# A nanobody meets a BrnT-family toxin, one swap at a time

How does a binder hold a surface that is greasy in one patch, polar in the next and charged at its rim? That is the problem posed by this BrnT-family toxin from Cytophagales, a relative of the ribonuclease toxins found in bacterial toxin-antitoxin pairs. The binder is a nanobody, which makes most of its contacts through three loops, CDR1 to CDR3.

All of the structures here are models, and every gain or loss in binding is a computed estimate that no experiment has tested.

Target sequence: MAEFQWDSANIKHVIQDYPERANTTEEVESLFDDPKFNPLPDRVDSRGEQQYSGVGRSNQNRLLFVAFSVRNGQIRPISCRPAGRKARDSYAQDQEKTD

Starting nanobody: QVQLVESGGGLVQAGGSLRLSCAASGSINYVLASGWYRQAPGKERELVAAIDSVGRKFYADSVKGRFTISRDNAKNTVYLQMNSLKPEDTAVYYCNFLERQEINGRTLYDTYWGKGTPVTVSS

Predicted structure:
């Protein structure tokens, strides 16, 4: 089971600012248990922190796009939203299971 | 303890080629993604190329058609073949690995950076 970093800043940004998305910390965390979750490197932010993003299927059976960083072995979610058409197509195009 | 070691950098004339290698030392489990970044003096570090766990590749527009990323999973090594080099490719090149591992029922995600390998392309 992965470990996560949540504080008031990312709870606000990921959960509270977008009530229509119906995100919960539990569902966001469940994306990282999807065996088809296949993140890619994304940008390095202005502070030099590496960001990643990917699409996963949640424990509520939603396809969600998540952006995150890794700090001290912990996942720090940055944003999470329902996957758009391009992200859904990319997820369906994952050829083989990685394990 | 995992360390990434870049090699293959150096001085080359414009139009030349270099092949960078990034090898993980130590005990590394499952590499979800790897990327090559570069940073020129006074500029932000930028993603140059990336490869995911199923071999899907990404390139920055500035290097498409000239650079090729590849990997050797048996050696936990990622390569960047740089052809048709230009002076604007001059930078320190860094590799990045994203690791996933399962330990005692826990899933850990870790990220690693190499120390960088300088590349200078003379006109």
């Amino acid at each position: 089971m992965a470990e996560f970093q949540w504080d008031s800043a990312n709870i606000k940004h990921v959960i509270q600012d977008y009530p229509e998305r119906a995100n919960t910390t539990e569902e966001v965390e469940s994306l990282f248990d999807d065996p088809k979750f296949n993140p890619l490197p994304d940008r390095v932010d202005s502070r030099g922190e590496q960001q990643y993003s990917g699409v996963g299927r949640s424990n509520q059976n939603r396809l969600l796009f998540v952006a995150f960083s890794v700090r001290n072995g912990q996942i720090r979610p940055i944003s999470c939203r329902p996957a758009g058409r391009k992200a859904r197509d990319s997820y369906a195009q994952d050829q083989e299971k990685t394990d | 303890q995992v360390q990434l070691v870049e090699s293959g950098g150096g001085l080359v004339q414009a139009g030349g080629s270099l092949r960078l290698s990034c090898a993980a030392s130590g005990s590394i489990n499952y590499v979800l993604a790897s990327g090559w970044y570069r940073q020129a003096p006074g500029k932000e570090r930028e993603l140059v190329a990336a490869i995911d766990s199923v071999g899907r590749k990404f390139y920055a527009d500035s290097v498409k058609g000239r650079f090729t990323i590849s990997r050797d999973n048996a050696k936990n090594t990622v390569y960047l073949q740089m052809n048709s080099l230009k002076p604007e490719d001059t930078a320190v090149y860094y590799c990045n690995f994203l690791e996933r591992q399962e330990i005692n029922g826990r899933t850990l995600y870790d990220t690693y950076w190499g120390k960088g390998t300088p590349v200078t392309v003379s006109s």

Residues are numbered sequentially along each chain. On the target, L40, P41, V44, F68, V70 and I75 offer greasy surface, N38, Q50 and Y52 offer hydrogen bonds, and E3 and D94 carry negative charge. In the starting model, the binder's Y37 and W113 cover V44 and Q50, its R56 and R106 pair with D94 and E3, and its CDR3 lies along the strands. Each mutant below carries one swap and is compared with the incumbent, the best design so far.

## 1. L to Y at position 108

Can a larger, partly polar ring do more than leucine in CDR3? The mutant ranks level with the incumbent in silico, so L108 stays. Leucine only grazes the target's G73, while tyrosine packs against E3. The new contact brings no predicted benefit, and the contacts don't show why.

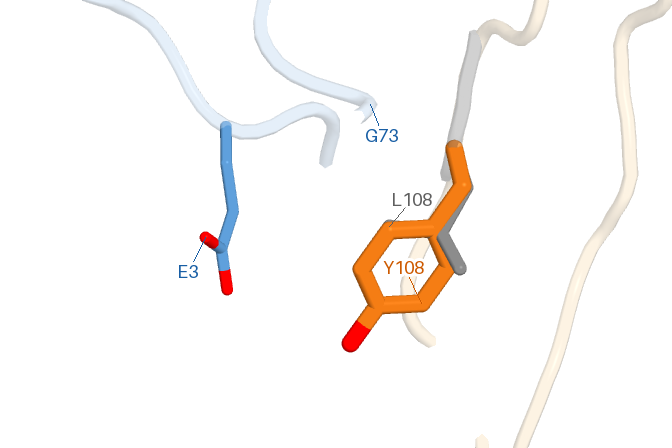
L to Y at position 108, with target residues E3 and G73; the old side chain is gray, the new one orange and the target blue. In every panel, a dashed line is a polar contact in that particular model; the text counts only contacts that most of the models share.

## 2. N to Y at position 96

What if a small amide in CDR3 becomes an aromatic ring? This mutant underperforms the incumbent by a wide margin in silico, and N96 stays. Asparagine packs on the target's Q50 and hydrogen-bonds to Y52. The model doesn't place the tyrosine reliably, so its contacts can't be read. Its bulk is probably a poor fit where a compact polar group sat.

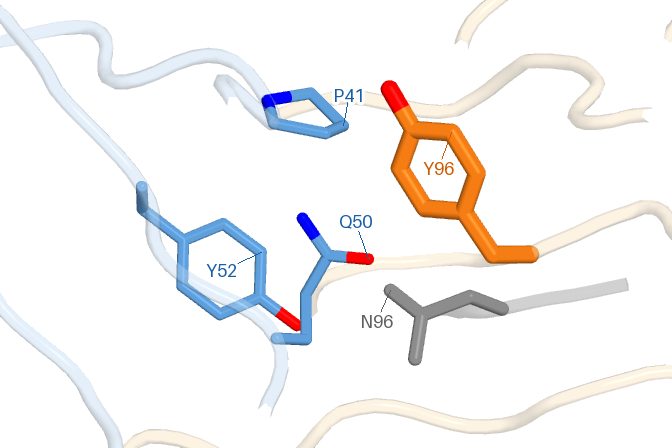
N to Y at position 96, with target residues P41, Q50 and Y52.

## 3. N to W at position 96

Does a different aromatic fare otherwise at the same spot? Tryptophan is also predicted to impair binding, though less drastically, and the incumbent is kept. Again the new side chain has no trustworthy placement. The likely reason is the same: a large ring replaces the small amide that served Q50 and Y52.

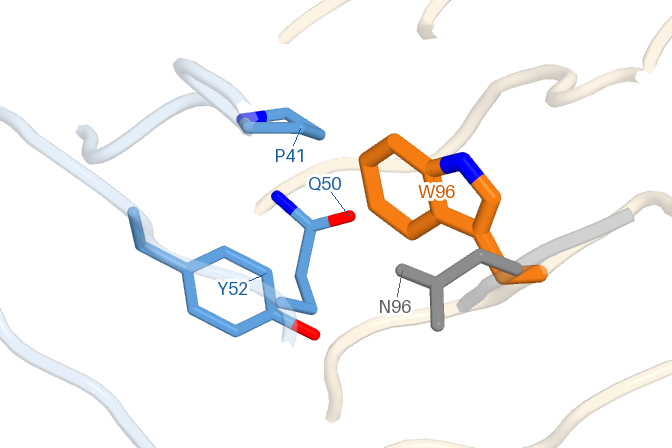
N to W at position 96, with target residues P41, Q50 and Y52.

## 4. L to M at position 98

Will a slimmer, more flexible greasy side chain serve as well in CDR3? Predicted binding hardly moves, and L98 remains. Leucine packs on the target's P39 and Y52; methionine keeps Y52 and trades P39 for F68. The binder's T111 also loses its hydrogen bond to Y52. One greasy contact replacing another may explain the near tie.

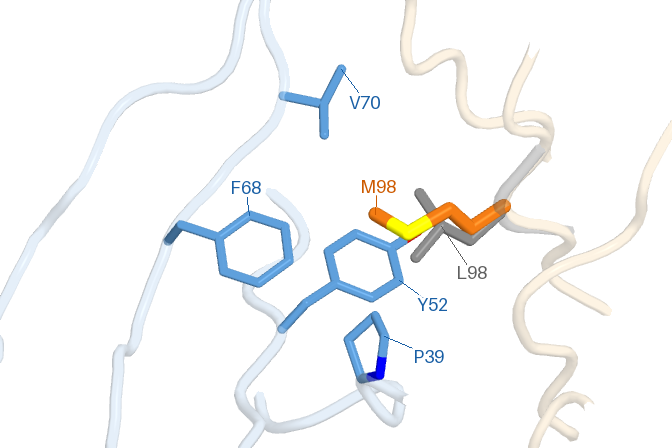
L to M at position 98, with target residues P39, Y52, F68 and V70.

## 5. S to L at position 34

Could CDR1 use more grease near the target's P41? The swap makes no real difference in silico, so S34 stays. Serine touches P41 only lightly, and so does leucine. The added bulk apparently finds little extra surface to cover.

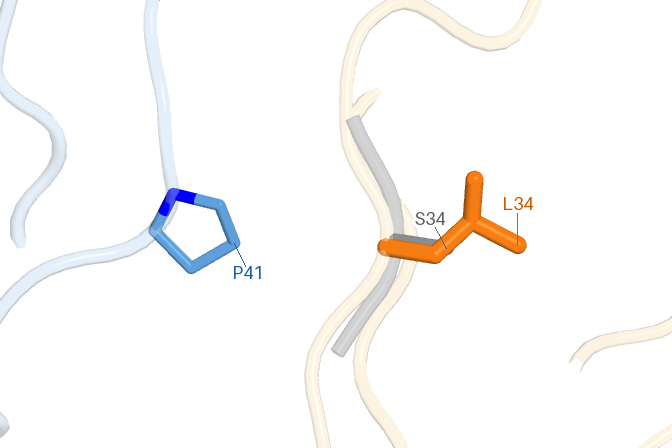
S to L at position 34, with target residue P41.

## 6. S to G at position 53

How much does a CDR2 hydroxyl matter? Removing it leaves the mutant about even with the incumbent in silico, and S53 is retained. Serine hydrogen-bonds to the target's N38, which glycine can only brush. Elsewhere the binder's D52 stops packing on N38, G105 loses a backbone-to-backbone hydrogen bond with M1, and T107 no longer packs on A2. The contacts alone don't explain why so many losses cost so little.

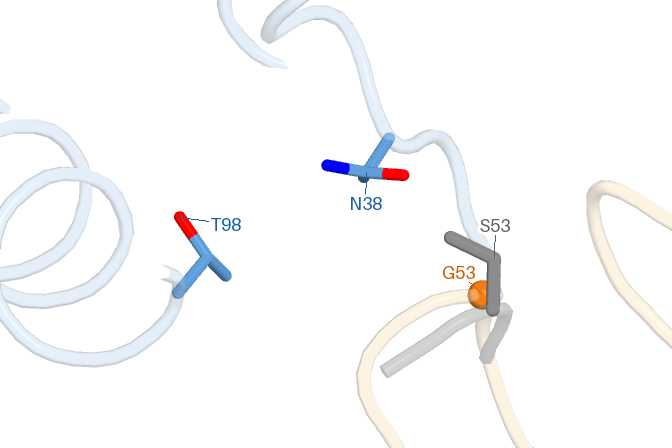
S to G at position 53, with target residues N38 and T98.

## 7. L to I at position 98

If methionine is tolerated at this position, is isoleucine? Here the mutant is predicted to bind far worse, and L98 stays. The isoleucine can't be placed with confidence, so the fate of the P39 and Y52 contacts is unclear. Since isoleucine is about as greasy as leucine, the branched shape of its side chain is the likelier culprit.

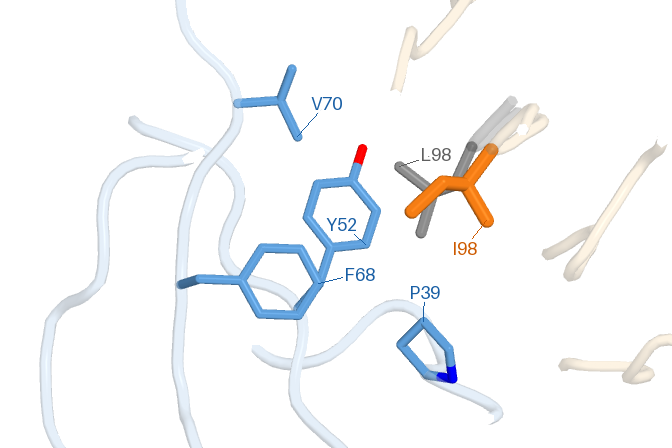
L to I at position 98, with target residues P39, Y52, F68 and V70.

## 8. D to F at position 52

Would a large aromatic suit CDR2 better than an acid? Phenylalanine is predicted to impair binding, and the incumbent keeps D52. The aspartate hydrogen-bonds to the target's N38 and packs on N38 and L40. No dependable position emerges for the phenylalanine, which may simply be too big for the space.

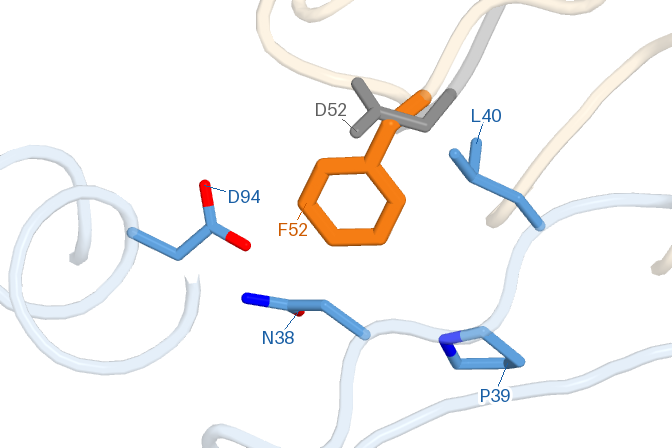
D to F at position 52, with target residues N38, P39, L40 and D94.

## 9. D to S at position 110

Does the negative charge late in CDR3 earn its place? Replacing it with serine yields a predicted tie, and D110 stays. The aspartate makes only faint contact with the target's V70 and G73, and the serine makes none that lasts. There was little to lose.

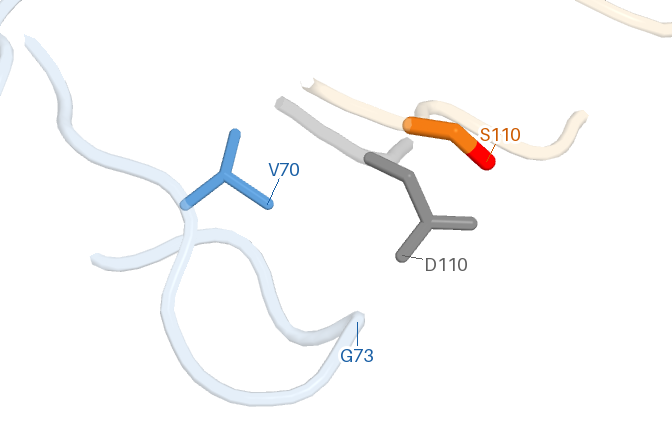
D to S at position 110, with target residues V70 and G73.

## 10. Y to E at position 30

What does a negative charge do in CDR1? Very little: the mutant matches the incumbent in silico, and Y30 is kept. Neither side chain holds a steady contact with the target. The binder's R100 gains a hydrogen bond to the backbone of the target's D34, but without a predicted gain in binding.

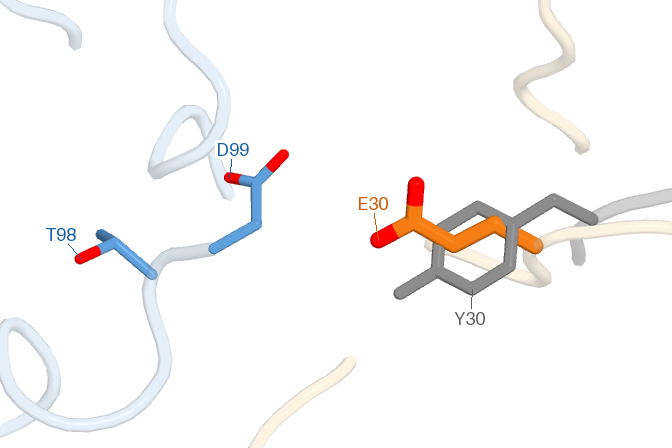
Y to E at position 30, with target residues T98 and D99.

## 11. Y to L at position 30

And a greasy side chain at the same position? Leucine is also predicted to bind about as well as the incumbent, which stands. It finds no lasting contact either, which fits a position at the margin of the interface.

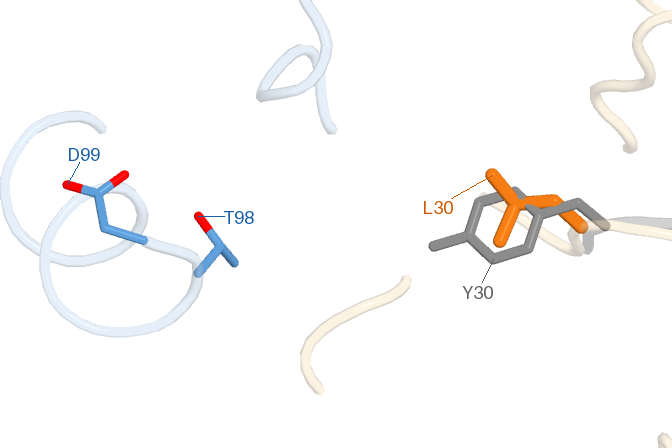
Y to L at position 30, with target residues T98 and D99.

## 12. D to I at position 52

Can a mid-sized greasy residue replace the aspartate in CDR2? This mutant outperforms the incumbent by a large margin in silico, and I52 is carried forward. Isoleucine keeps the packing on the target's L40 but gives up N38, and S53 loses its hydrogen bond to N38 too. The binder's R56 now packs on D94 while losing a hydrogen bond to S90, and Y109 gains a backbone-to-backbone hydrogen bond with G73 as it leaves A2. R100 also ends up near K97, a like charge. A greasy side chain of modest size probably suits L40.

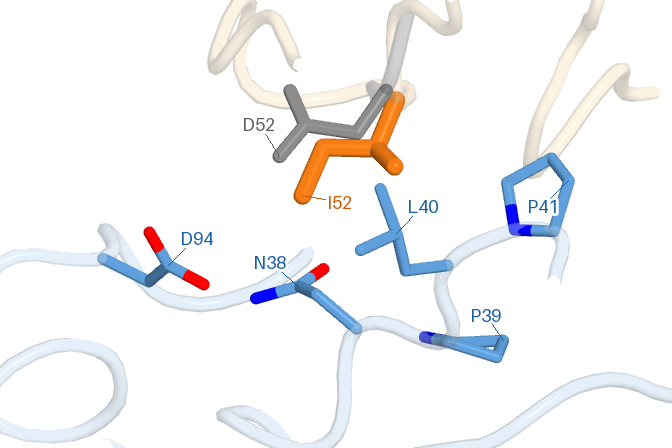
D to I at position 52, with target residues N38, P39, L40, P41 and D94.

## 13. Y to I at position 109

Can isoleucine stand in for a CDR3 tyrosine? It is predicted to impair binding severely, so Y109 stays. The tyrosine packs on the target's V70 and I75 and shares a backbone hydrogen bond with G73; isoleucine keeps only I75. Contacts from the binder's V54, R56 and N96 to Q95, D94 and Q50 also vanish, although S53 regains N38 and T111 picks up V70. The smaller side chain probably covers too little of the greasy patch.

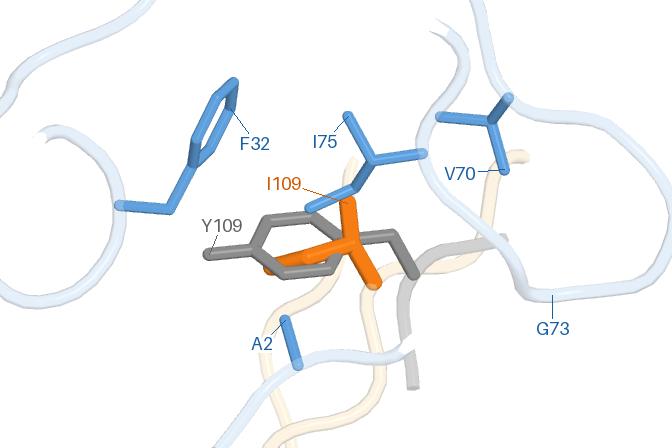
Y to I at position 109, with target residues A2, F32, V70, G73 and I75.

## 14. D to F at position 110

Serine changed little here, so what does an aromatic do? Phenylalanine outperforms the incumbent in silico, and F110 joins I52 in the new incumbent. Where aspartate barely met the target, phenylalanine packs on G73. A broad, uncharged ring plausibly covers this spot better than a small acid.

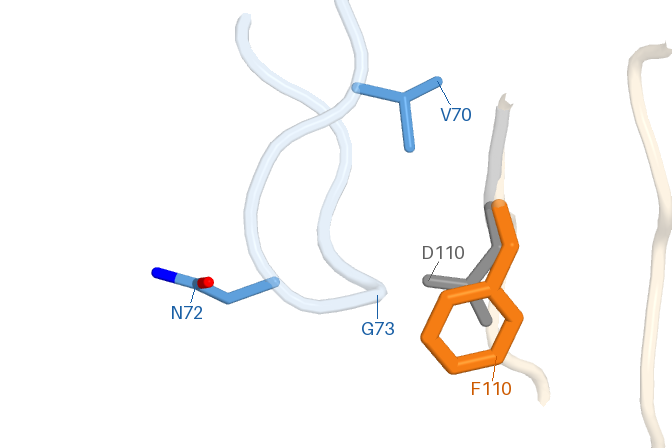
D to F at position 110, with target residues V70, N72 and G73.

## 15. R to Y at position 56

Is the CDR2 arginine there for its charge or its bulk? Tyrosine has bulk without charge, and it underperforms in silico, so R56 remains. The arginine packs on the target's D94 and forms a salt bridge with it; tyrosine only skims D94 and K97. Y30 and R100 also lose contacts, with T98 and D99. The missing positive charge is the likeliest reason.

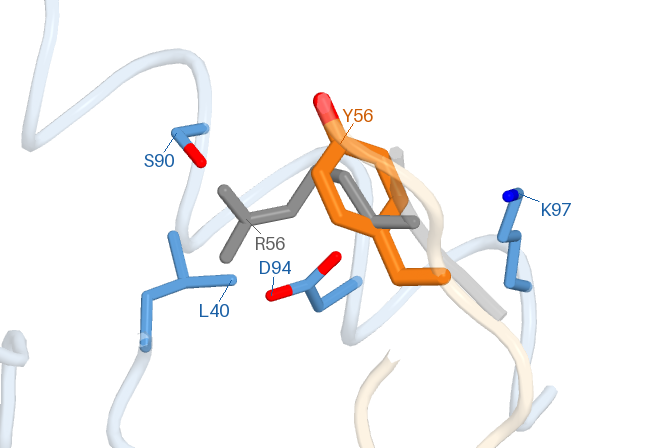
R to Y at position 56, with target residues L40, S90, D94 and K97.

## 16. Y to L at position 109

Isoleucine failed to replace this tyrosine in the model, but does leucine? It ranks alongside the incumbent in silico, and Y109 is kept. Leucine preserves the packing on the target's V70 and I75 and the backbone hydrogen bond with G73. The aromatic ring itself therefore seems dispensable, provided those contacts survive.

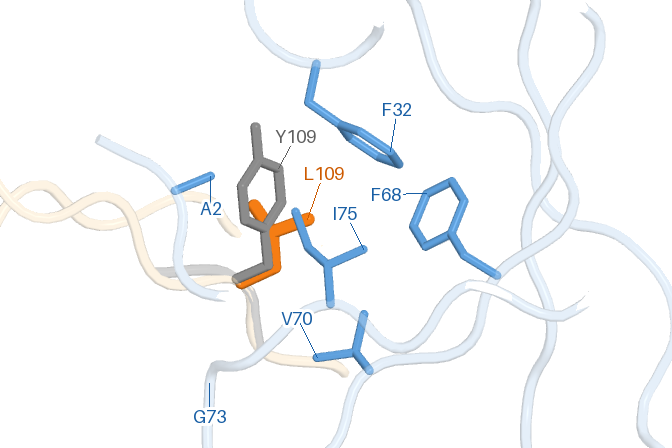
Y to L at position 109, with target residues A2, F32, F68, V70, G73 and I75.

## 17. F to Y at position 97

Does one added hydroxyl in CDR3 matter? The predicted effect is negligible, and F97 stays. Both side chains lie at the fringe of the target's Y52. The binder's Y30 loses a hydrogen bond to the backbone of T98, apparently without consequence.

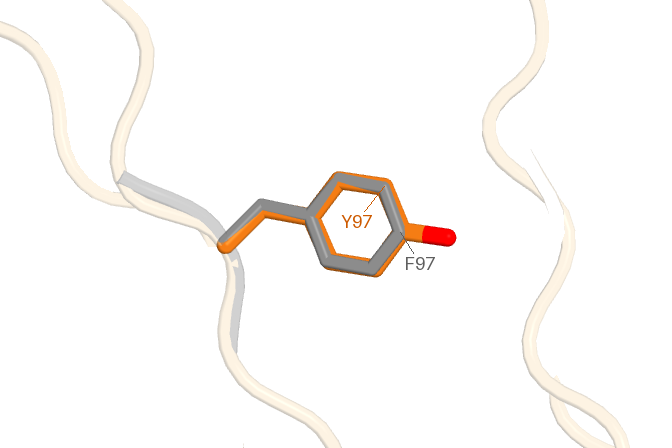
F to Y at position 97; no target residue is close enough to be drawn.

## 18. I to N at position 52

Could a polar residue now improve on isoleucine in CDR2? Asparagine is predicted to improve binding further, and N52 is carried forward beside F110. It still packs on the target's L40 and adds a hydrogen bond to the backbone of N38. S53 and R56 regain hydrogen bonds, to N38 and the backbone of S90, and Y37 packs on P41. Meanwhile Y30 lets go of T98 and L98 of P39. A small amide can probably serve the greasy and polar neighbors at once.

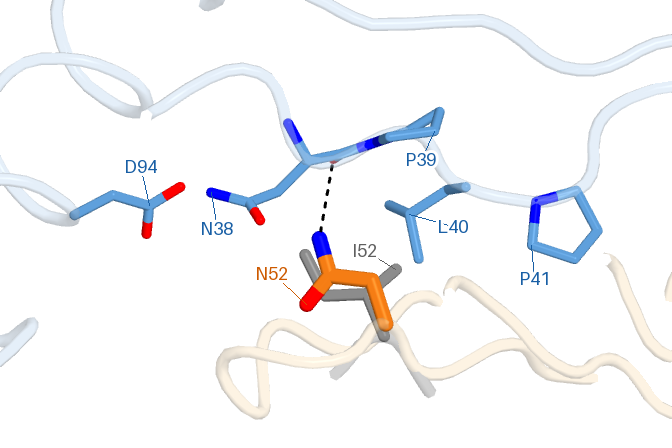
I to N at position 52, with target residues N38, P39, L40, P41 and D94.

## 19. R to K at position 56

If charge matters at this position, will lysine do? The mutant is predicted to perform about as well as the incumbent, which keeps R56. Lysine retains the salt bridge with the target's D94 and a hydrogen bond to S90, though it gives up packing on L40 and S90, and S53 loses its bond to N38. Keeping the positive charge probably matters most.

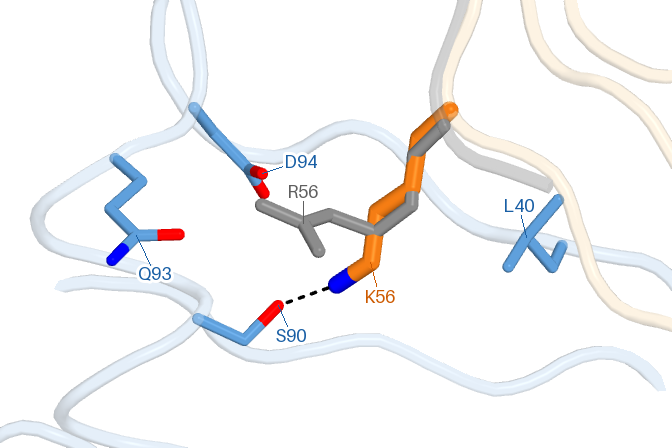
R to K at position 56, with target residues L40, S90, Q93 and D94.

## What this target wants from a binder

The overall best design carries two changes from the start, D to N at position 52 and D to F at position 110, and is predicted to bind far better.

Final nanobody: QVQLVESGGGLVQAGGSLRLSCAASGSINYVLASGWYRQAPGKERELVAAINSVGRKFYADSVKGRFTISRDNAKNTVYLQMNSLKPEDTAVYYCNFLERQEINGRTLYFTYWGKGTPVTVSS

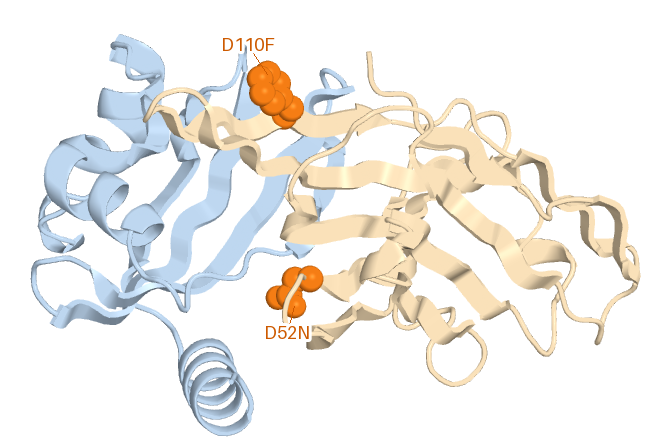
The whole final complex, with the target pale blue, the binder pale orange and the changed side chains as orange spheres.

The predictions favor a compact side chain at position 52, facing L40 and N38. Isoleucine beats aspartate and asparagine beats isoleucine, while phenylalanine falls short. Losing the negative charge may help, but phenylalanine loses it too, so size probably counts as well.

At position 56, they favor a positive charge opposite D94: arginine and lysine are nearly equal, and tyrosine is worse. At position 96, the small amide that meets Q50 and Y52 is best left alone, since both large aromatics do worse.

The greasy CDR3 positions are sensitive to shape. Position 98 accepts leucine or methionine, and position 109 accepts tyrosine or leucine, but isoleucine is heavily penalized at both. Position 110 gains from phenylalanine over G73, a result seen while isoleucine was at position 52; serine, tried earlier in the starting design, brought nothing.

Positions 30, 34, 53, 97 and 108 tolerated every swap tried, so they look like places to adjust other properties. Y37 and W113, which cover V44 and Q50, and R106, which pairs with E3, hold their contacts in the final model but were never varied, so their importance remains an inference.